The target is Gp29, a protein from an unclassified tailed phage of the class Caudoviricetes; the sequence used here may be a single domain of it. The site is a long helical surface, with hydrophobic and small polar side chains in the middle and many charged ones toward both ends.

Target sequence: MDSFERRAYTVQDYRDEIELLENRLRCRQDTSTTAHMNINIIGNAQVTRINKYDELKDRNSLINIIDFKTLKRRKKEIENAESFLLTEKQALLDFDAETTQLEKDLDNLRNEYETYLDAVYRKESEDYFRL

The binder is a 75-residue miniprotein that meets this surface with a short first helix, a loop and a long second helix.

Starting binder sequence: MKKRFKRLKERFQRLMEDFAKIAEKGDDDGDEEKIEEVEKNIIYYIRILFKLHSEEDDRYRRRRRRRRDDDDDDD

Computed backbone of the complex, before any changes:
């Protein structure tokens, strides 16, 4: 990995880059919120599938109506949807981890900006008092 | 915000509206197949959104690296 010294940024360069990261972070957070909501909605449909399966199984047991083909098909649908949900929950966790890294990048950039401002103030003070 | 994110988000919102209507009203076997198809499409669009965000992060990291290297003479 090449290590280059950071070239000097202006105040405007820092402000532009901070704004860029803030906007990207907001967009990522909006996407994460949307993904969480959709996974919850799909999860609610899964609860409905499970309830319908349980009702059908109980009816078969109580009324001596046998529809094992439908029971088997609905069980498979529940298993398939559970697999999809687990996969998507992991993808969302990975996405949110990327967002956390972007938050760290923004914090680092803000710290660099504060250090830059302190350095500028120090140099202006030194130049003023040399007169 | 980029046009790609806005257009994809709009398509996704319409898909979610359709899903809510089907999930609210459907109680028969035919509706279950439609629900599963819409669920797969929702998942697909979410993954596209994740990929677009990763691409934007990669562009940012490349742009920042290029700024640090502006004084280098690359032929």
């Amino acid at each position: 990995m090449d290590s280059f010294e950071r070239r000097a940024y202006t105040v405007q360069d820092y402000r532009d880059e901070i704004e860029l990261l803030e906007n990207r972070l907001r967009c990522r957070q909006d996407t994460s919120t949307t993904a969480h909501m959709n996974i919850n909605i799909i999860g609610n449909a899964q609860v409905t599938r499970i309830n319908k399966y349980d009702e059908l199984k109980d009816r078969n047991s109580l009324i001596n109506i046998i529809d094992f083909k439908t029971l088997k098909r609905r069980k498979k649908e529940i298993e398939n949807a559970e697999s999809f949900l687990l996969t998507e929950k992991q993808a969302l966790l990975d996405f949110d981890a990327e967002t956390t890294q972007l938050e760290k990048d923004l914090d680092n950039l803000r710290n660099e900006y504060e250090t830059y401002l302190d350095a500028v103030y120090r140099k202006e003070s030194e130049d003023y008092f040399r007169l | 915000m980029k046009k790609r994110f806005k257009r994809l988000k709009e398509r996704f919102q319409r898909l979610m509206e359709d899903f809510a209507k089907i999930a609210e009203k459907g109680d028969d076997d035919g509706d279950e197949e439609k629900i599963e198809e819409v669920e797969k499409n929702i998942i697909y669009y979410i993954r596209i959104l994740f990929k677009l965000h990763s691409e934007e992060d990669d562009r940012y990291r490349r742009r920042r690296r290029r700024r640090r290297d502006d004084d280098d003479d690359d032929d």

Nothing here is measured: the structures are computed, and each mutation's effect is inferred from the predicted interface. Every step mutates the template, meaning the best binder so far, so mutated residues always belong to the binder.

## Step 1: Position 67

Binder Arg67, late in the second helix, rests on target Tyr9, pairs with target Glu17 and lies near the like charge of target Arg7. Does Arg67 to Trp make the binder stickier?

Prediction: No, about equally sticky, so the template stays. Trp lies against target Arg7 and Tyr9. Losing a salt bridge may offset the relief from repulsion.

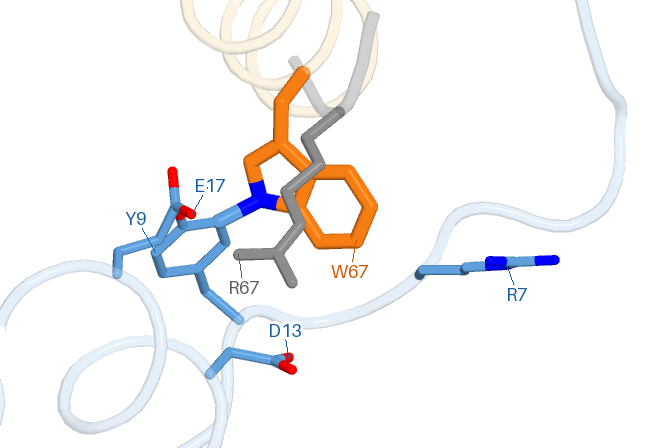
Arg67 to Trp, with the old side chain in gray, the new one in orange and target Arg7, Tyr9, Asp13 and Glu17 in blue. The close-ups each come from a single predicted structure, whose polar contacts are dashed; the discussion ignores those that don't recur across predictions.

## Step 2: Positions 36 and 68

In the second helix, binder Glu36 sits close to another acid, target Glu77, while binder Arg68 has no lasting contact. Do Glu36 to Tyr and Arg68 to Leu damage the interface?

Prediction: No, they likely benefit binding, and both enter the template. Tyr36 hydrogen-bonds to target Asn80 and packs against it, Ala81 and Phe84, while Leu68 only grazes target Arg7. Trading repulsion for aromatic packing is a plausible explanation, though neither mutation is tested alone.

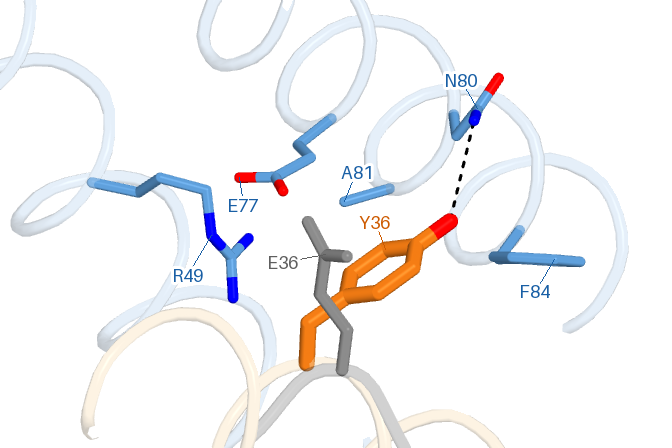
Glu36 to Tyr, with target Arg49, Glu77, Asn80, Ala81 and Phe84.

## Step 3: Position 50

Binder Phe50, midway along the second helix, nestles among target Thr31, Ala35, Ala91, Leu92 and Phe95. Does Phe50 to Val push affinity up or down?

Prediction: Down, by a large margin, and Phe stays. Val reaches only Phe95 of that group. It is still hydrophobic, but probably too short to fill a pocket that spans two target helices.

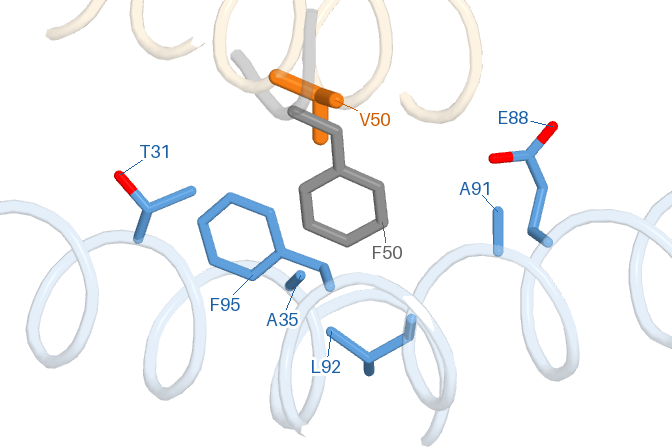
Phe50 to Val, with target Thr31, Ala35, Ala91, Leu92 and Phe95.

## Step 4: Position 16

Binder Met16, in the first helix, leans on target Asn38. Briefly, what does Met16 to Asp do to binding?

Prediction: Essentially nothing, and the template keeps Met. Asp hardly reaches target Asn38, which suggests that the methionine's packing contributes little.

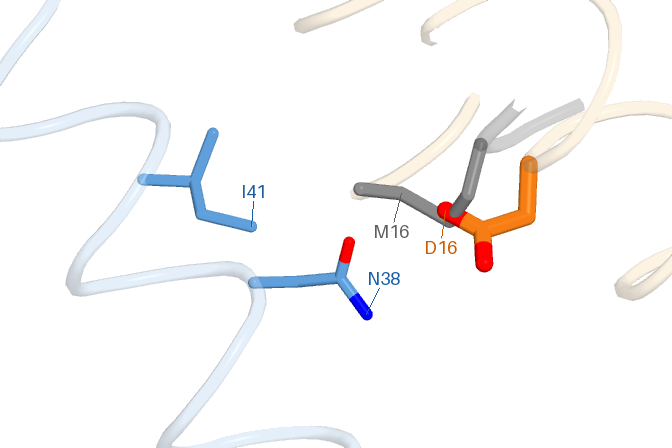
Met16 to Asp, with target Asn38 and Ile41.

## Step 5: Positions 40 and 67

Binder Lys40 lies against target Phe84, and binder Arg67 against target Tyr9. Would a variant with Lys40 to Pro and Arg67 to Phe lose grip?

Prediction: Yes, its modelled grip loosens greatly, and neither is kept. Both new residues retain those neighbours, but other contacts disappear, including binder Tyr36 with target Asn80. Proline lacks a backbone amide hydrogen and may distort the second helix, although its effect is not isolated.

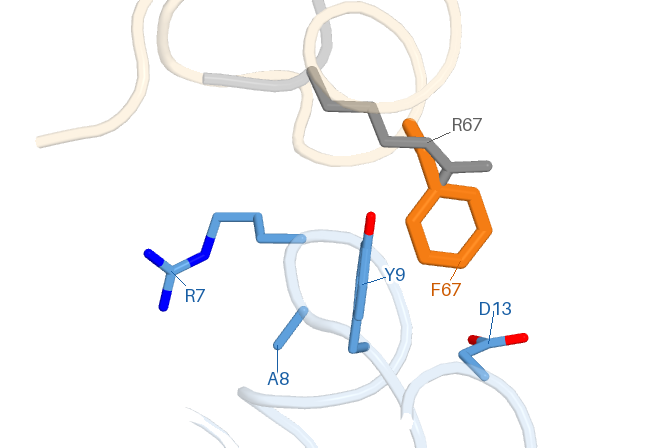
Arg67 to Phe, with target Arg7, Ala8, Tyr9 and Asp13.

## Step 6: Position 29

Binder Asp29, at the start of the second helix, forms salt bridges with target Arg73 and Arg74. Does Asp29 to Asn make the binder stickier?

Prediction: No, about equally sticky, so Asp remains. The neutral amide has no stable target contact. These peripheral salt bridges may be worth little because water competes for the charges.

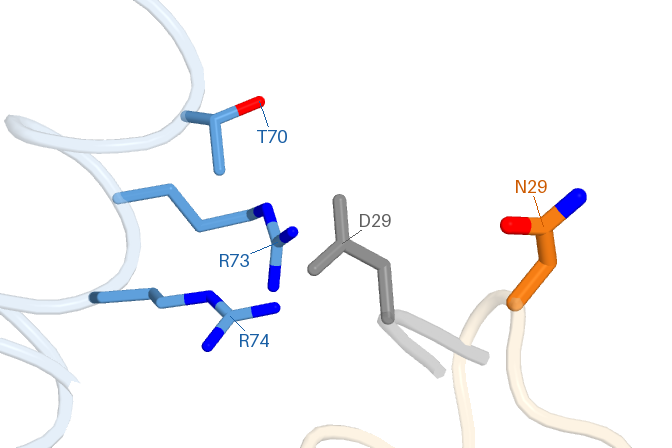
Asp29 to Asn, with target Thr70, Arg73 and Arg74.

## Step 7: Positions 40 and 50

Binder Lys40 touches target Phe84, and binder Phe50 fills the pocket beside target Phe95. Do Lys40 to Val and Phe50 to Val damage the interface?

Prediction: Yes, binding likely suffers badly, and the template is unchanged. Val40 has no consistent partner, Val50 touches only target Phe95, and binder Ser54 loses its hydrogen bond to target Glu98. Given step 3, losing the Phe50 ring could account for the drop; the cost of Val40 is unclear.

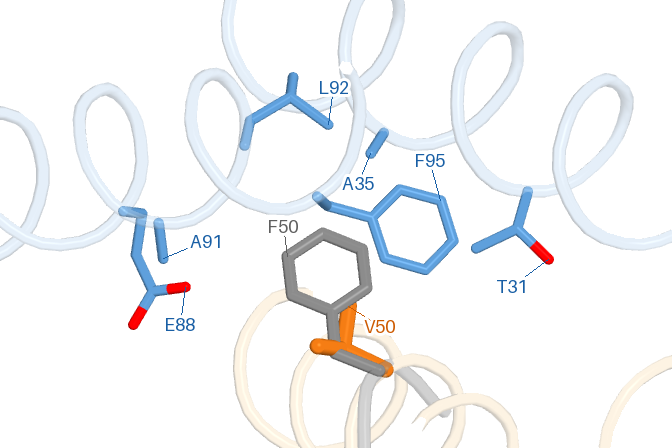
Phe50 to Val, with target Thr31, Ala35, Glu88, Ala91, Leu92 and Phe95.

## Step 8: Position 12

Binder Phe12, in the first helix, rests on target Thr34. Would you expect Phe12 to Val to move affinity up or down?

Prediction: Up, and Val12 joins the template. It only brushes target Thr34 and Asn38. Binder Lys9 gains a salt bridge to target Asp30, while binder Asp57 loses one to target Arg24. A smaller side chain may let the first helix settle better against this polar patch.

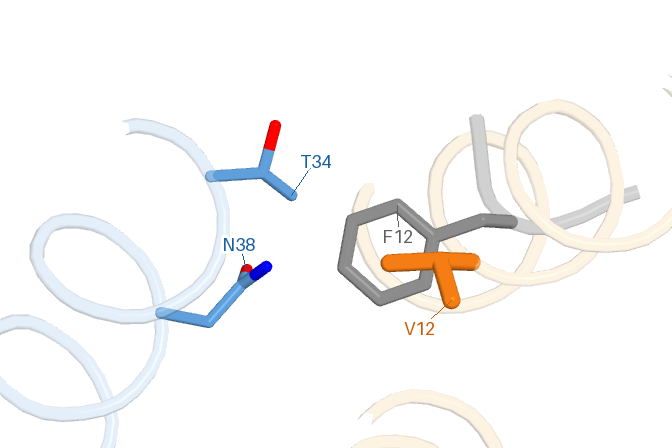
Phe12 to Val, with target Thr34 and Asn38.

## Step 9: Positions 39 and 46

In the second helix, binder Glu39 touches target Ile42 and pairs with target Arg49, while binder Ile46 covers target Ala35 and Asn38. In brief, how do Glu39 to Asp and Ile46 to Asn affect binding?

Prediction: They impair it severely, and both are dropped. Asp39 keeps the same partners, while Asn46 exchanges packing for a hydrogen bond to target Asn38. The shorter acid, the lost hydrophobic surface or both could be responsible.

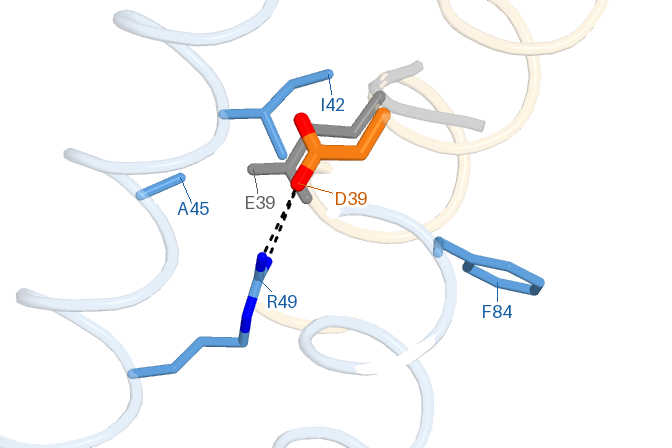
Glu39 to Asp, with target Ile42, Ala45, Arg49 and Phe84.

## Step 10: Position 43

Binder Ile43, in the second helix, contacts target Ile42, Phe84 and Glu88. Would an Ile43 to Val variant lose grip?

Prediction: No, its expected grip stays about the same, and Ile is retained. Val leaves target Ile42 but keeps the other partners, and binder Tyr36 loses contact with target Asn80 and Phe84. A similar branched hydrophobic side chain seems sufficient.

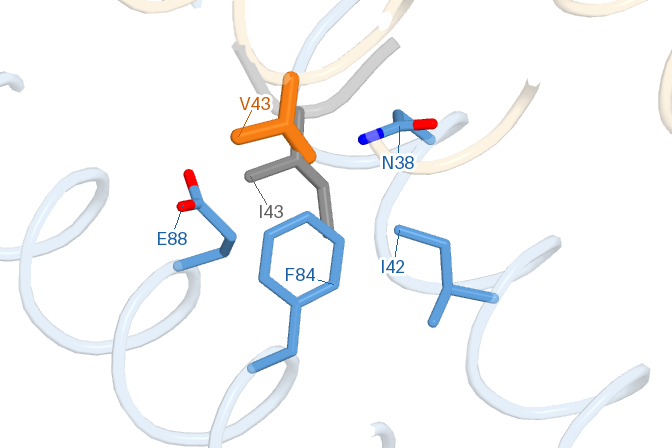
Ile43 to Val, with target Asn38, Ile42, Phe84 and Glu88.

## Step 11: Positions 53 and 56

Farther along that helix, binder His53 sits among target Cys27, Arg28, Thr31 and Phe95, hydrogen-bonding to the threonine. Binder Glu56 holds target Arg24 through packing, a salt bridge and a backbone hydrogen bond. Do His53 to Trp and Glu56 to Asp make the binder stickier?

Prediction: No, far less sticky, so neither is adopted. The binder cannot be placed reliably on the target, leaving no new contacts to interpret. Trp may be too bulky or Asp too short, but the effects cannot be separated.

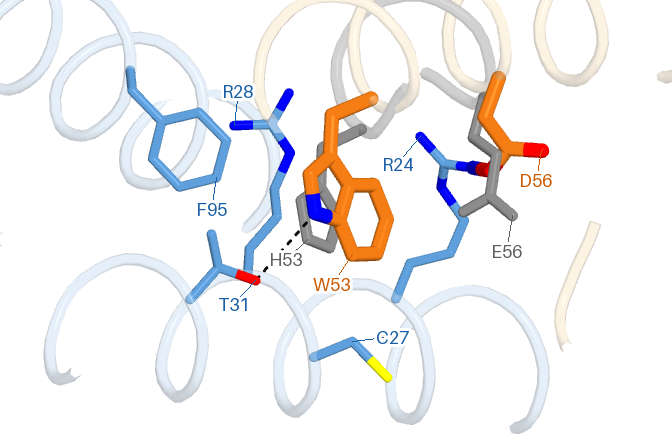
His53 to Trp and Glu56 to Asp, with target Arg24, Cys27, Arg28, Thr31 and Phe95.

## Step 12: Position 33

Binder Glu33, early in the second helix, pairs with target Arg73 but also lies near target Glu77. Does Glu33 to Lys harm the interface?

Prediction: No, binding likely holds, and the template stays as it is. Lys makes only glancing contact with both residues. With opposite charges nearby, this spot may have little preference for either sign.

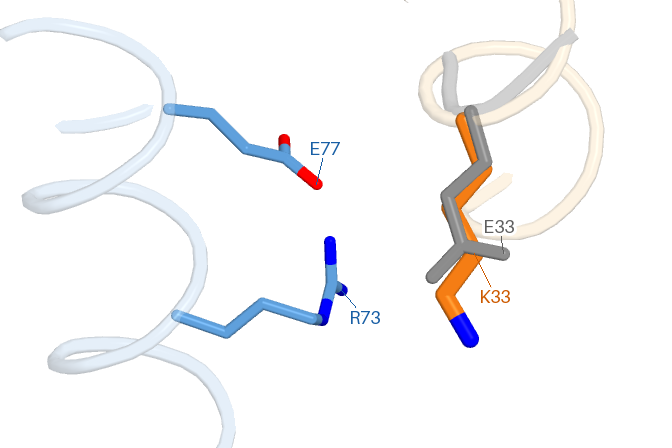
Glu33 to Lys, with target Arg73 and Glu77.

## Step 13: Positions 16 and 32

Binder Met16 now touches target Asn38 and Ile41, and binder Glu32 forms a salt bridge with target Lys52. Which way do Met16 to Tyr and Glu32 to Tyr push affinity?

Prediction: Down, and both are discarded. Tyr16 keeps the methionine's partners and adds a hydrogen bond to target Asn38, while Tyr32 lies against target Arg49 and Arg74. Removing an acid from this basic patch may outweigh the new contacts, though bulk at position 16 could also matter.

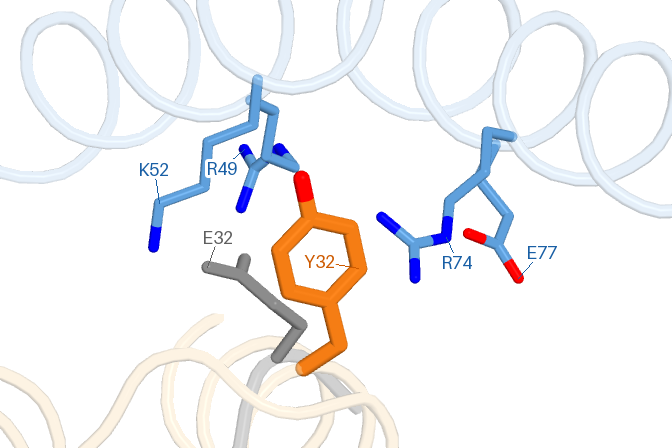
Glu32 to Tyr, with target Arg49, Lys52, Arg74 and Glu77.

## Step 14: Positions 32 and 35

Early in the second helix, binder Glu32 pairs with target Lys52, and binder Ile35 just skims target Arg49. Briefly, what do Glu32 to Asp and Ile35 to Glu mean for binding?

Prediction: They improve it, and both pass into the template. Asp32 forms a salt bridge with target Arg74, and Glu35 with target Arg49. Target Lys52 gains a backbone hydrogen bond with binder Gly26 and loses its pairing with binder Asp27. The pair probably matches the basic patch better, though neither mutation can be credited alone.

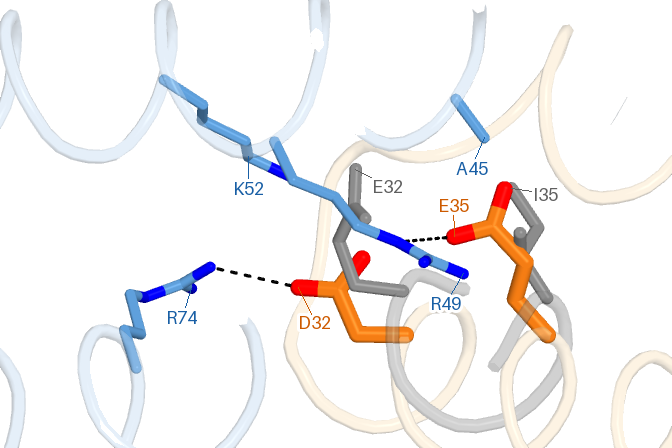
Glu32 to Asp and Ile35 to Glu, with target Ala45, Arg49, Lys52 and Arg74.

## Step 15: Position 39

Binder Glu39 still lies against target Ile42 and pairs with target Arg49. With Glu39 to Asp alone, would the binder lose grip?

Prediction: Yes, its computed grip loosens sharply, so Glu stays. Asp keeps both partners, so the local contacts do not explain the drop. Perhaps the shorter side chain shifts the binder in reaching the arginine; the loss of the salt bridge between binder Asp29 and target Arg74 would fit that idea.

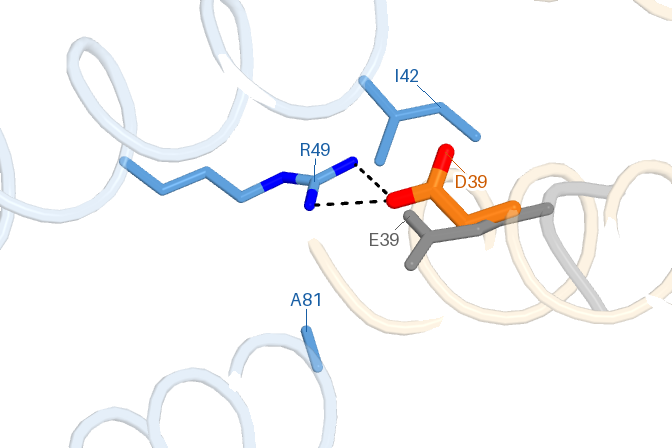
Glu39 to Asp, with target Ile42, Arg49 and Ala81.

## Step 16: Position 54

Binder Ser54, a helical turn beyond Phe50, hydrogen-bonds to target Glu98. Does Ser54 to Ala make the binder stickier?

Prediction: No, less sticky, and Ser is kept. Ala has no hydroxyl to donate that bond and only grazes target Arg28. The polar contact seems to matter more than alanine's greater tendency to form helices.

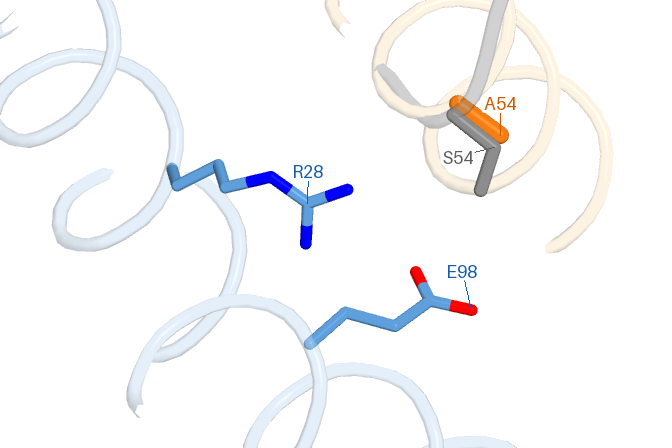
Ser54 to Ala, with target Arg28 and Glu98.

## Step 17: Positions 39 and 63

Binder Glu39 engages target Ile42 and Arg49, whereas binder Arg63, late in the second helix, has no regular partner. Do Glu39 to Asp and Arg63 to Trp damage the interface?

Prediction: Yes, binding likely suffers greatly, and neither is carried forward. Asp39 again keeps its partners, and Trp63 rests on target Glu17. Step 15 suggests that Asp39 is enough to cause the loss, which the added ring does not rescue.

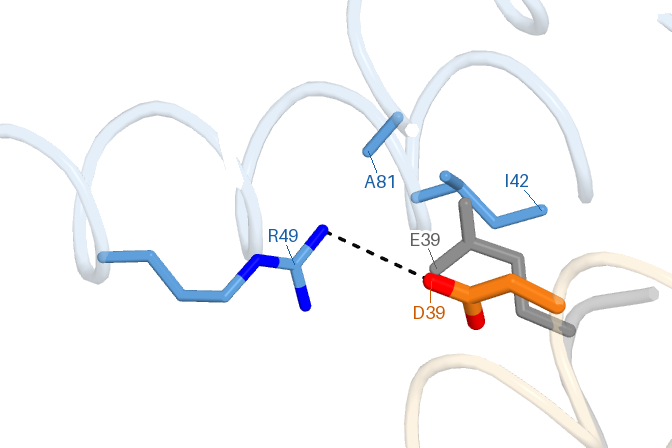
Glu39 to Asp, beside target Ile42, Arg49 and Ala81.

## Step 18: Position 67

Binder Arg67 leans on target Tyr9. Does Arg67 to Thr send affinity up or down?

Prediction: Neither direction, it seems, and Arg remains. Thr makes no lasting contact with the target. Together with step 1, this suggests that the position contributes little.

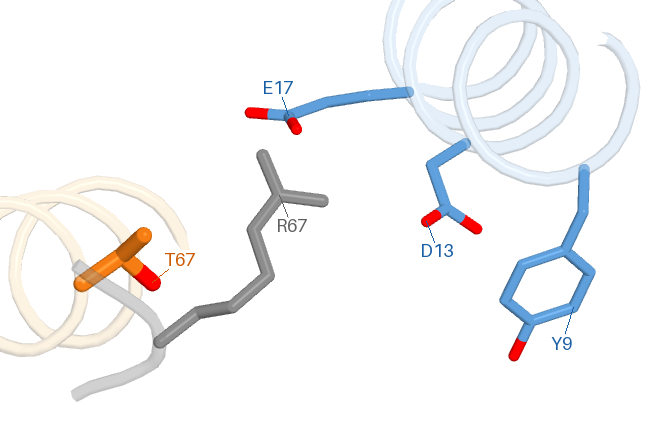
Arg67 to Thr, with target Tyr9, Asp13 and Glu17.

## The resulting design

The best design is the template from step 14, which is predicted to bind far better than the starting binder. It carries Phe12 to Val, Glu32 to Asp, Ile35 to Glu, Glu36 to Tyr and Arg68 to Leu.

Final binder sequence: MKKRFKRLKERVQRLMEDFAKIAEKGDDDGDDEKEYEVEKNIIYYIRILFKLHSEEDDRYRRRRRRRLDDDDDDD

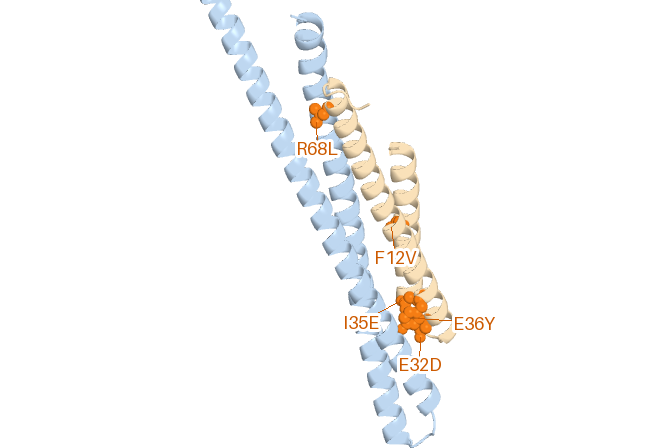
The whole final complex, with the target in pale blue, the binder in pale orange and the side chains that differ from the start as orange spheres.

## What Gp29 wants from a binder

The predictions favor an interface carried mainly by the binder's second helix. Single mutations give the clearest evidence for three positions: a large hydrophobic ring, Phe, at 50 for the pocket around target Ala35, Leu92 and Phe95; the full length of Glu at 39 beside target Ile42 and Arg49; and the Ser hydroxyl at 54 for target Glu98. Binder Ile46, His53 and Glu56 are also sensible to preserve, although each is changed only alongside another residue.

Paired mutations favor acids at binder positions 32 and 35, facing target Arg74 and Arg49, and Tyr in place of the acid at 36, near target Glu77. In the first helix, the smaller Val is preferred to Phe at 12. Binder positions 29, 33 and 67 tolerate the single mutations tried, 43 accepts Val and 16 accepts Asp.

The predictions argue against shrinking binder Phe50, shortening Glu39 or removing the Ser54 hydroxyl. With less certainty about the individual causes, they also disfavor proline within the second helix, Trp53 combined with Asp56, and tyrosines at both 16 and 32.